# Shaping a minibinder against a TerB family tellurite resistance protein

The binder covers a largely helical surface of its target, a TerB family tellurite resistance protein from Hymenobacteraceae. Leucine, alanine, methionine and isoleucine side chains lie here among acidic residues and short loops.

Target sequence: MPKYKLTWEEADAQFLEALLLATGGEGGATLQDVLLMADAIDGTVFTLEEVEQALEKLVAIDYVSVLKNKLSLSPTFHEANAQVEESTADQEQLLQSLQAQELTEQSIEEARSALKKYKLKNYYQQYQEQFGG

Starting minibinder, 81 residues: SRLMKNLLKRMVRNVGRRMKTPKGYAHVRKVVMILIEKIIEFVISYLENEKPGPKKEREYMLRVAREVLEEKRREREAREQ

Predicted starting complex, target first:
Amino acid sequence: MPKYKLTWEEADAQFLEALLLATGGEGGATLQDVLLMADAIDGTVFTLEEVEQALEKLVAIDYVSVLKNKLSLSPTFHEANAQVEESTADQEQLLQSLQAQELTEQSIEEARSALKKYKLKNYYQQYQEQFGG
Amino acid sequence: SRLMKNLLKRMVRNVGRRMKTPKGYAHVRKVVMILIEKIIEFVISYLENEKPGPKKEREYMLRVAREVLEEKRREREAREQ
């Protein structure tokens, strides 16, 4: 897991949007569901690196949590999203709201620990084999 | 939520493009099944939390909804094979 610059990227917002649609705002979603929804929304196809970094950053700020093979949105995200909802509702505004969230090496290391049992590469490879992406 | 509505509008627009590929029908079917599952999950949550109506009828509806949800999940997983 190589080091990377701790900044929010467009792919992070796209991943978060896809997760919101895949969960319906509640419950959990598999990575496959999230990747399918990203493609459904805008035709977005993520690299494994983009997915890994998005997950680490989103877990680091407690927007996303992991249980077994399911990803879900946390109360922290729902509270933040409720405050932004009435002003704007597009991807650019979502990215701007993420850019206000602090990322540190310690929070990323804690997120990596929380993701230790999540079989990201396996789920990503399964999606690639099934959908050729 | 307004974000959710925005996402759904973008999805509807983009799905038309997907229908033009050899795998387009499979993709659209999978997306629709996910959305249906989320609707059923909402119904289950509503029945459990708001507890509407007589208890026996509610428990029957919960059992049916859970069975339908599990059947839909198995169907989606089987088609992924």
């Amino acid at each position: 897991m190589p080091k990377y610059k701790l900044t929010w990227e467009e792919a992070d917002a796209q991943f978060l949007e896809a997760l919101l649609l895949a969960t319906g705002g509640e419950g959990g979603a598999t990575l496959q569901d999230v990747l399918l929804m990203a493609d459904a929304i805008d035709g977005t196809v993520f690299t494994l690196e983009e997915v890994e970094q998005a997950l680490e950053k989103l877990v680091a700020i407690d927007y996303v949590s992991v249980l077994k093979n399911k990803l879900s949105l946390s109360p922290t995200f729902h509270e933040a999203n409720a405050q932004v909802e009435e002003s704007t509702a597009d991807q650019e505004q979502l990215l701007q709201s993420l850019q206000a969230q602090e990322l540190t090496e310690q929070s990323i290391e804690e997120a990596r620990s929380a993701l230790k049992k999540y079989k990201l590469k396996n789920y990503y490879q399964q999606y690639q084999e099934q959908f050729g992406g | 939520s307004r974000l959710m509505k925005n996402l759904l509008k973008r999805m509807v627009r983009n799905v038309g493009r997907r229908m033009k590929t050899p795998k387009g029908y499979a993709h659209v079917r999978k997306v629709v099944m996910i959305l249906i599952e989320k609707i059923i999950e909402f119904v289950i949550s509503y029945l459990e939390n708001e507890k509407p109506g007589p208890k026996k009828e509610r428990e029957y509806m919960l059992r049916v909804a859970r069975e339908v949800l599990e059947e839909k999940r198995r169907e989606r997983e089987a088609r992924e094979q």

Every structure and every verdict on binding here comes from computation, not from experiment. Each round mutates the parent sequence, meaning the best design so far. At the outset, the calculation cannot place the binder reliably on the target.

## The binder's first helix and C-terminal end

Round 1 introduces Leu7Asn, which the calculation disfavors. Neither version has a dependable placement, so contacts cannot explain the result. Chemically, the mutation trades a hydrophobic, helix-friendly side chain in the first helix for a polar one less suited to helices. Leu7 stays.

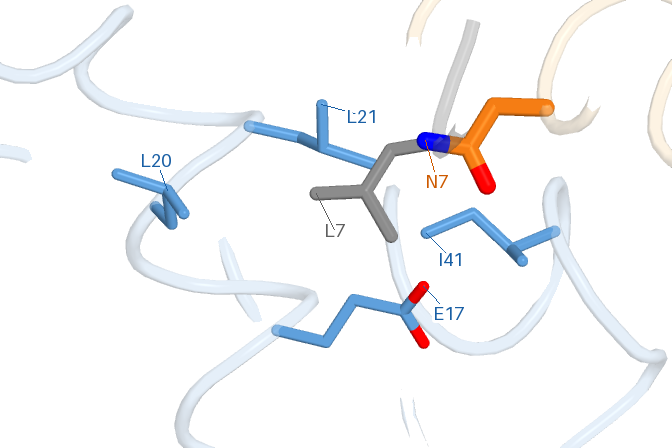
Leu7Asn, with the old side chain in gray, the new one in orange, and target Glu17, Leu20, Leu21 and Ile41 in blue. Only one of the repeated predictions is pictured each time, with dashes for its possible hydrogen bonds; the text counts only contacts that most of the models share.

Round 2 pairs Asn14Val with Glu80Met, and the modelled interface deteriorates. Polar side chains in the binder's first and fourth helices both become hydrophobic. With the binding mode still uncertain, neither can be singled out, and both mutations are dropped.

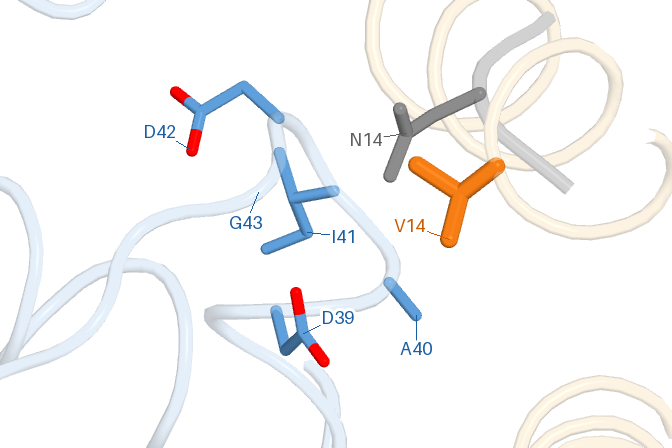
Asn14Val, shown with the target stretch from Asp39 to Gly43.

In round 3, Leu7Arg and Arg18Tyr are together disfavored. The first helix gains a positive charge at one site and exchanges one for an aromatic ring at another. There is again no trustworthy complex to interpret, and the parent sequence stands.

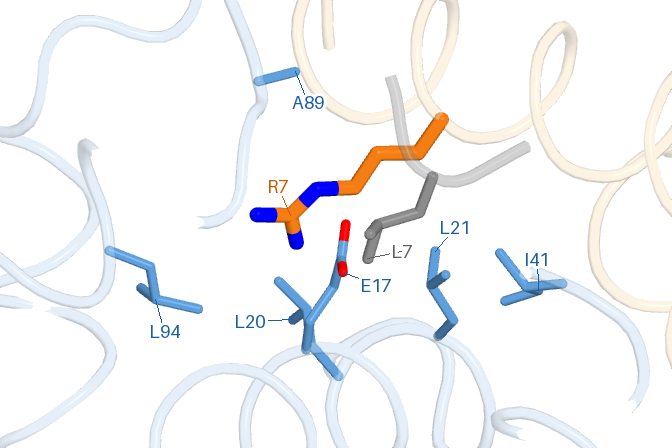
Leu7Arg among target residues including Glu17, Leu20, Leu21 and Ile41.

Glu80Asp, in round 4, leaves the modelled interface about as it was. The mutation shortens a side chain near the binder's C terminus while preserving its charge. Placement remains unresolved, and Glu80 is retained.

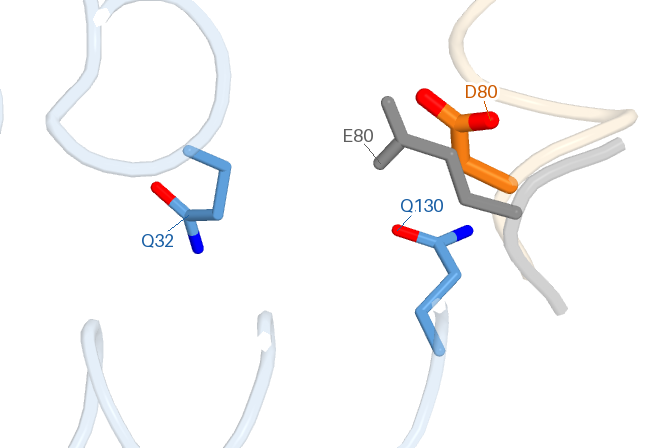
Glu80Asp, drawn with target Gln32 and Gln130.

## Around target Asp39 and Ala40

Round 5 tests Arg18Gln, and the calculation shows no real preference. Unlike the parent sequence, this variant can be placed on the target, with binder Gln18 hydrogen bonding to the side chain and backbone of target Asp39. Plausible hydrogen bonds alone do not make a better design, and the mutation is not adopted.

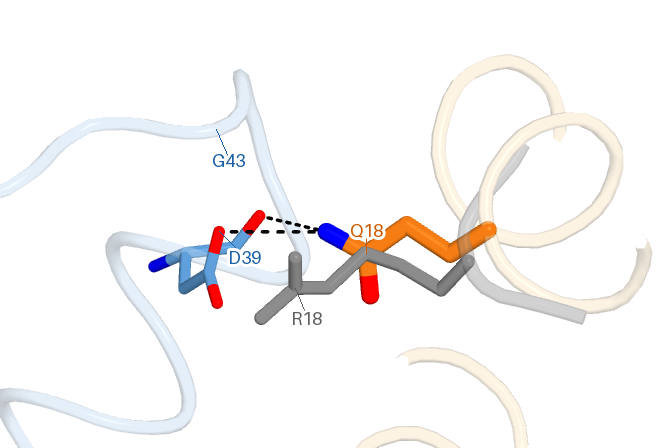
Arg18Gln beside target Asp39 and Gly43.

With His27Phe in round 6, the modelled interface improves. Where the parent sequence has no settled position, Phe27 in the binder's second helix now rests against target Leu36, Asp39 and Ala40. A nonpolar ring probably suits the leucine and alanine better than histidine's polar ring does. Phe27 joins the parent sequence.

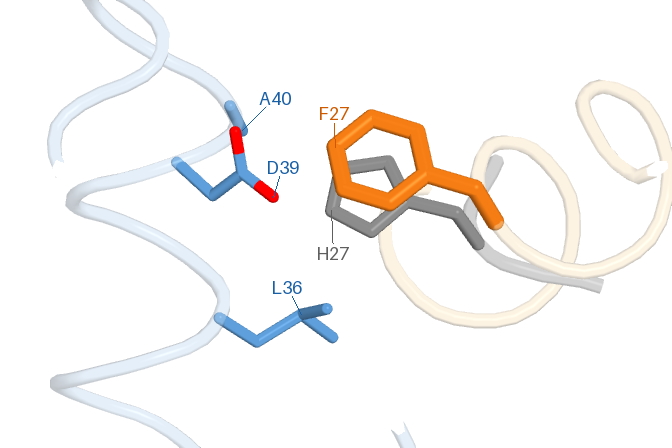
His27Phe with target Leu36, Asp39 and Ala40.

Round 7 brings Val15Met, which is favored and carried forward. Both side chains only graze target Ala40, so local contacts do not explain the gain. Elsewhere, binder Arg2 gains a hydrogen bond to the backbone of target Glu85, while binder Asn14 loses its packing against target Asp42, suggesting a small shift in how the helix sits.

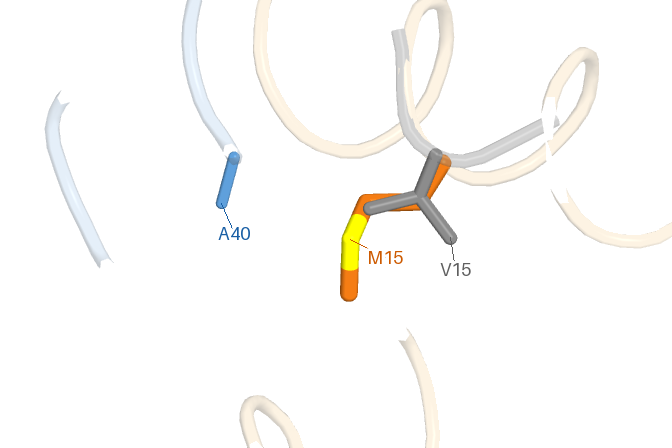
Val15Met near target Ala40.

## The faces of the binder's first three helices

Round 8 combines Leu3Phe and Arg10Met, and the modelled interface deteriorates sharply. In the parent sequence, Leu3 lies against target Leu20, while Arg10 forms salt bridges with target Glu17 and Asp42 and leans on target Ile41. The variant can no longer be placed reliably and is discarded. Losing the charge is a likely cause, although the bulkier Phe3 may contribute.

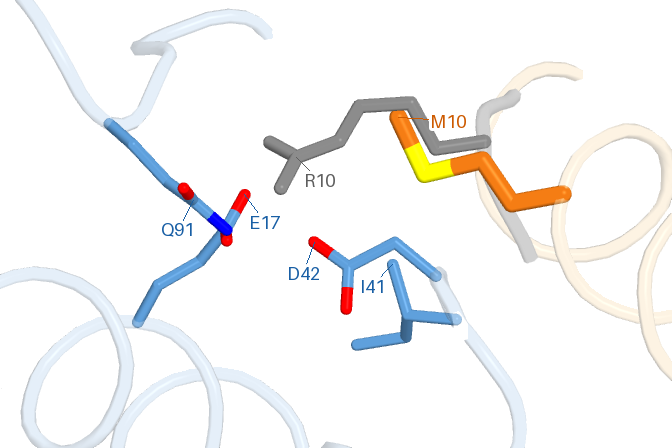
Arg10Met with target Glu17, Ile41, Asp42 and Gln91.

Lys30Ile and Ile39Ala arrive together in round 9, and the calculation favors the pair. Binder position 30 contacts target Phe131 before and after, and isoleucine may be the better nonpolar partner for that ring. Binder position 39 has no lasting target contact in either form, while binder Arg18 gains a hydrogen bond to the backbone of target Asp39. Both mutations are kept, their separate contributions unknown.

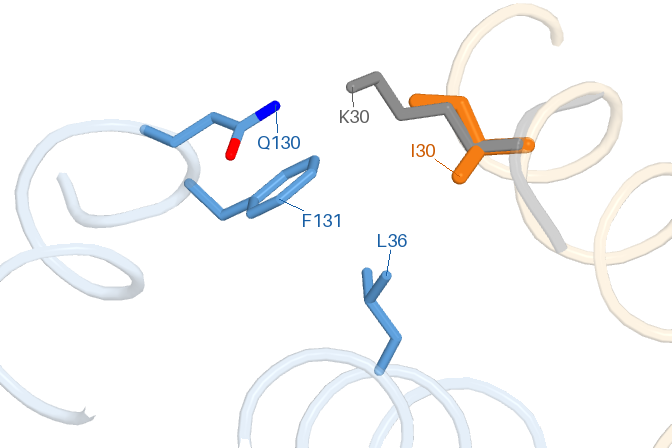
Lys30Ile alongside target Leu36, Gln130 and Phe131.

Round 10 makes the same kind of swap in the third helix, Lys38Ile, and it is strongly disfavored. Binder Lys38 lies along target Ala22 and Thr23 and hydrogen bonds to the backbone of target Gly28. Isoleucine's side chain cannot make that bond and meets target Leu21 and Gly24 instead.

New contacts appear elsewhere, including binder Met11 against target Leu21 and a salt bridge from binder Glu77 to target Lys70. However, binder Asn6 stops packing against target Ala89, and binder Arg18 loses its bond to the target backbone. The gains apparently fail to offset the losses, and Lys38 stays.

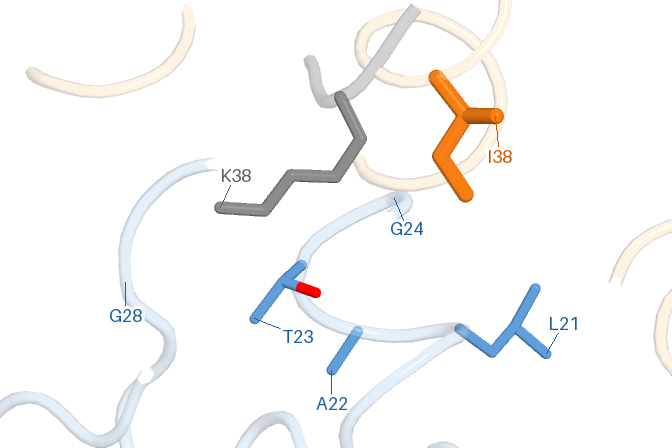
Lys38Ile with target Leu21, Ala22, Thr23, Gly24 and Gly28.

## The first helix and the target's acidic residues

In round 11, Arg18Ser improves the modelled interface and enters the parent sequence. Arginine's salt bridge and backbone hydrogen bond with target Asp39 disappear, and serine makes no persistent contact. Farther along the helix, binder Leu7 and Met11 settle onto target Leu21 and binder Arg2 onto target Ser87. Meanwhile, binder Leu3 loses packing with target Leu94, and binder Asn6 with target Ala89 and Asp90.

Glutamine at position 18 also engages target Asp39 and brings no gain, albeit in an earlier background. Releasing that tether may let the helix sit better on the hydrophobic surface.

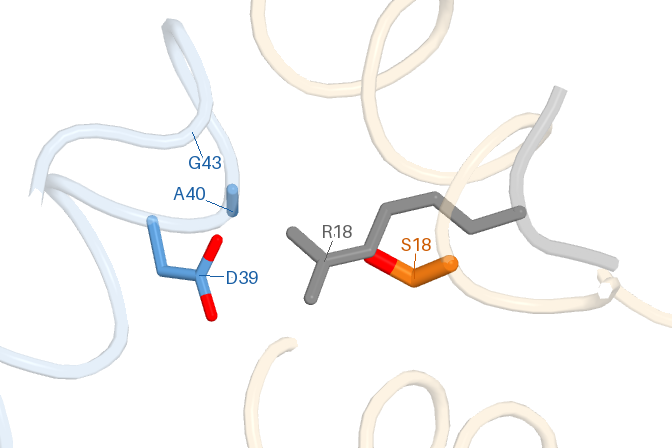
Arg18Ser near target Asp39, Ala40 and Gly43.

Round 12 tries Met15Gln, and the calculation disfavors it heavily. Binder Met15 only brushes target Ala40, yet a polar side chain of similar length leaves the complex without a reliable arrangement. So light a contact hardly explains this. Hydrophobic character here, shared by valine and methionine, may support the binder's own fold, and Met15 is retained.

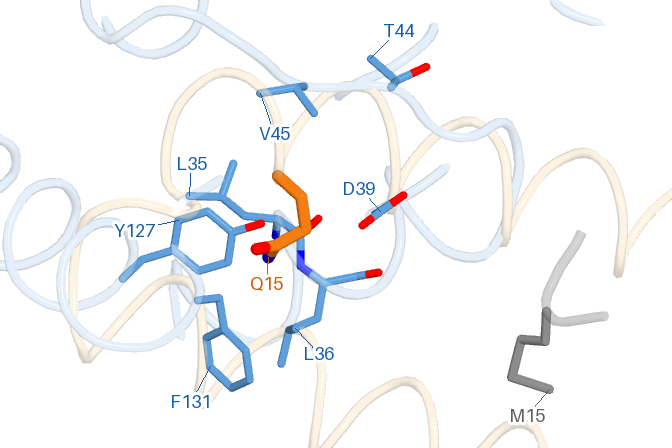
Met15Gln, with the variant laid onto the earlier design's pose, near target Leu36, Asp39, Tyr127 and Phe131.

With Arg10Tyr in round 13, the modelled interface deteriorates severely. Tyrosine offers bulk and a hydroxyl group but cannot replace the salt bridges to target Glu17 and Asp42, and the binder's placement becomes uncertain. This single mutation isolates position 10 as round 8 could not. Arg10 stays.

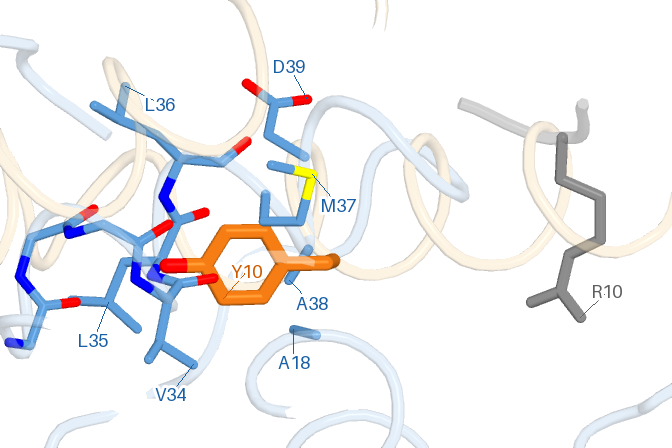
Arg10Tyr, superimposed on the earlier design's pose, with target residues including Ala18, Val34, Met37 and Ala38.

## The binder's fourth helix, its loop and the central contact surface

Round 14 introduces Met61Phe, which the calculation favors. Neither residue at this fourth-helix position keeps up a contact with the target, but binder Met11 gains packing against target Ile41. The effect is presumably indirect, perhaps through the way the binder's helices fit together. Phe61 is carried forward.

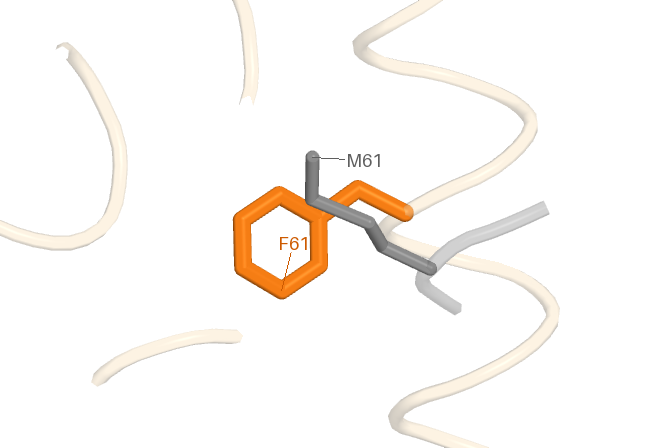
Met61Phe, with no target residue close enough to be drawn.

Leu35Ala, in round 15, is disfavored by a wide margin. Binder Leu35 reaches from a loop to target Met37, and trimming it to a methyl group leaves no dependable binding mode. Alanine is probably too short to maintain that hydrophobic contact, so the leucine remains.

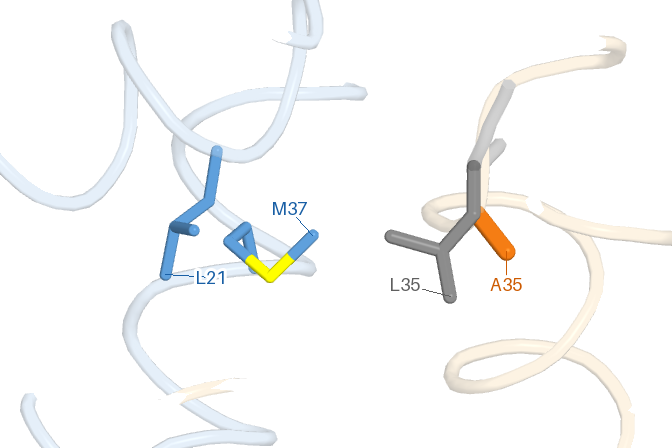
Binder Leu35Ala with target Leu21 and Met37.

Round 16 tests Arg10Gly, and the modelled interface deteriorates greatly. Glycine has no side chain to pair with target Glu17 and Asp42 or to cover target Ile41, and it may also loosen the helix. As with methionine and tyrosine here, the binder cannot be placed reliably, which points to the missing charge as a shared cause. The mutation is dropped.

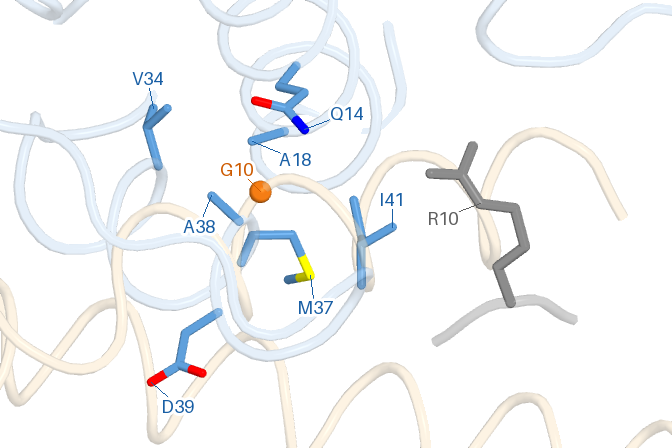
Arg10Gly, overlaid on the earlier design's pose, with target residues including Gln14, Ala18, Met37 and Ile41.

## The interface as a whole

The best design is the one from round 14, carrying Val15Met, Arg18Ser, His27Phe, Lys30Ile, Ile39Ala and Met61Phe. The calculation favors it far above the start and predicts its interface with confidence.

Final sequence: SRLMKNLLKRMVRNMGRSMKTPKGYAFVRIVVMILIEKAIEFVISYLENEKPGPKKEREYFLRVAREVLEEKRREREAREQ

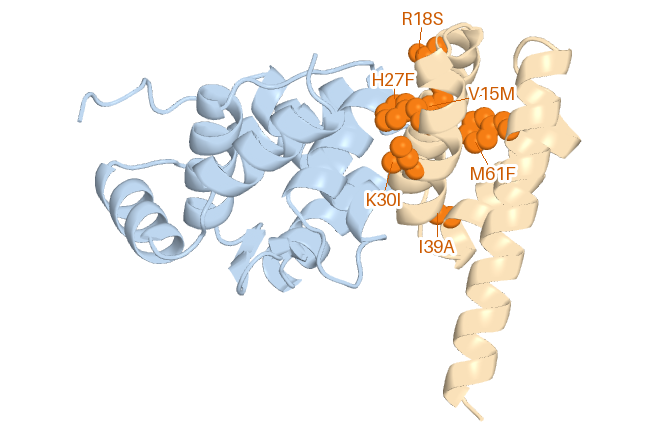
The whole final complex, with the target in pale blue, the binder in pale orange and side chains that differ from the start as orange spheres.

The predictions favor a broad hydrophobic face with a well-placed positive charge. Arginine at binder position 10 bridges target Glu17 and Asp42, and every variant lacking it fares far worse. Nearby, binder Leu3, Met4, Leu7, Leu8 and Met11 together cover target Leu20, Leu21 and Ile41. Binder Arg2, Asn6 and Asn14 add hydrogen bonds to the target backbone, although none is tested alone.

Against target Leu36, Met37, Ala40 and Phe131, the calculation prefers substantial nonpolar side chains: phenylalanine at binder position 27 and leucine at 35, accompanied by Ile30, Val31 and Ile34. It also favors methionine at binder position 15, a small serine at 18 and phenylalanine at 61, away from the target. Lysine is preferred to isoleucine at 38, even though it is not among the final contacts.

The changes to avoid, on these predictions, are removing the charge at binder position 10, shortening Leu35, making position 7 or 15 polar, and assuming that any added hydrophobic residue or salt bridge will help.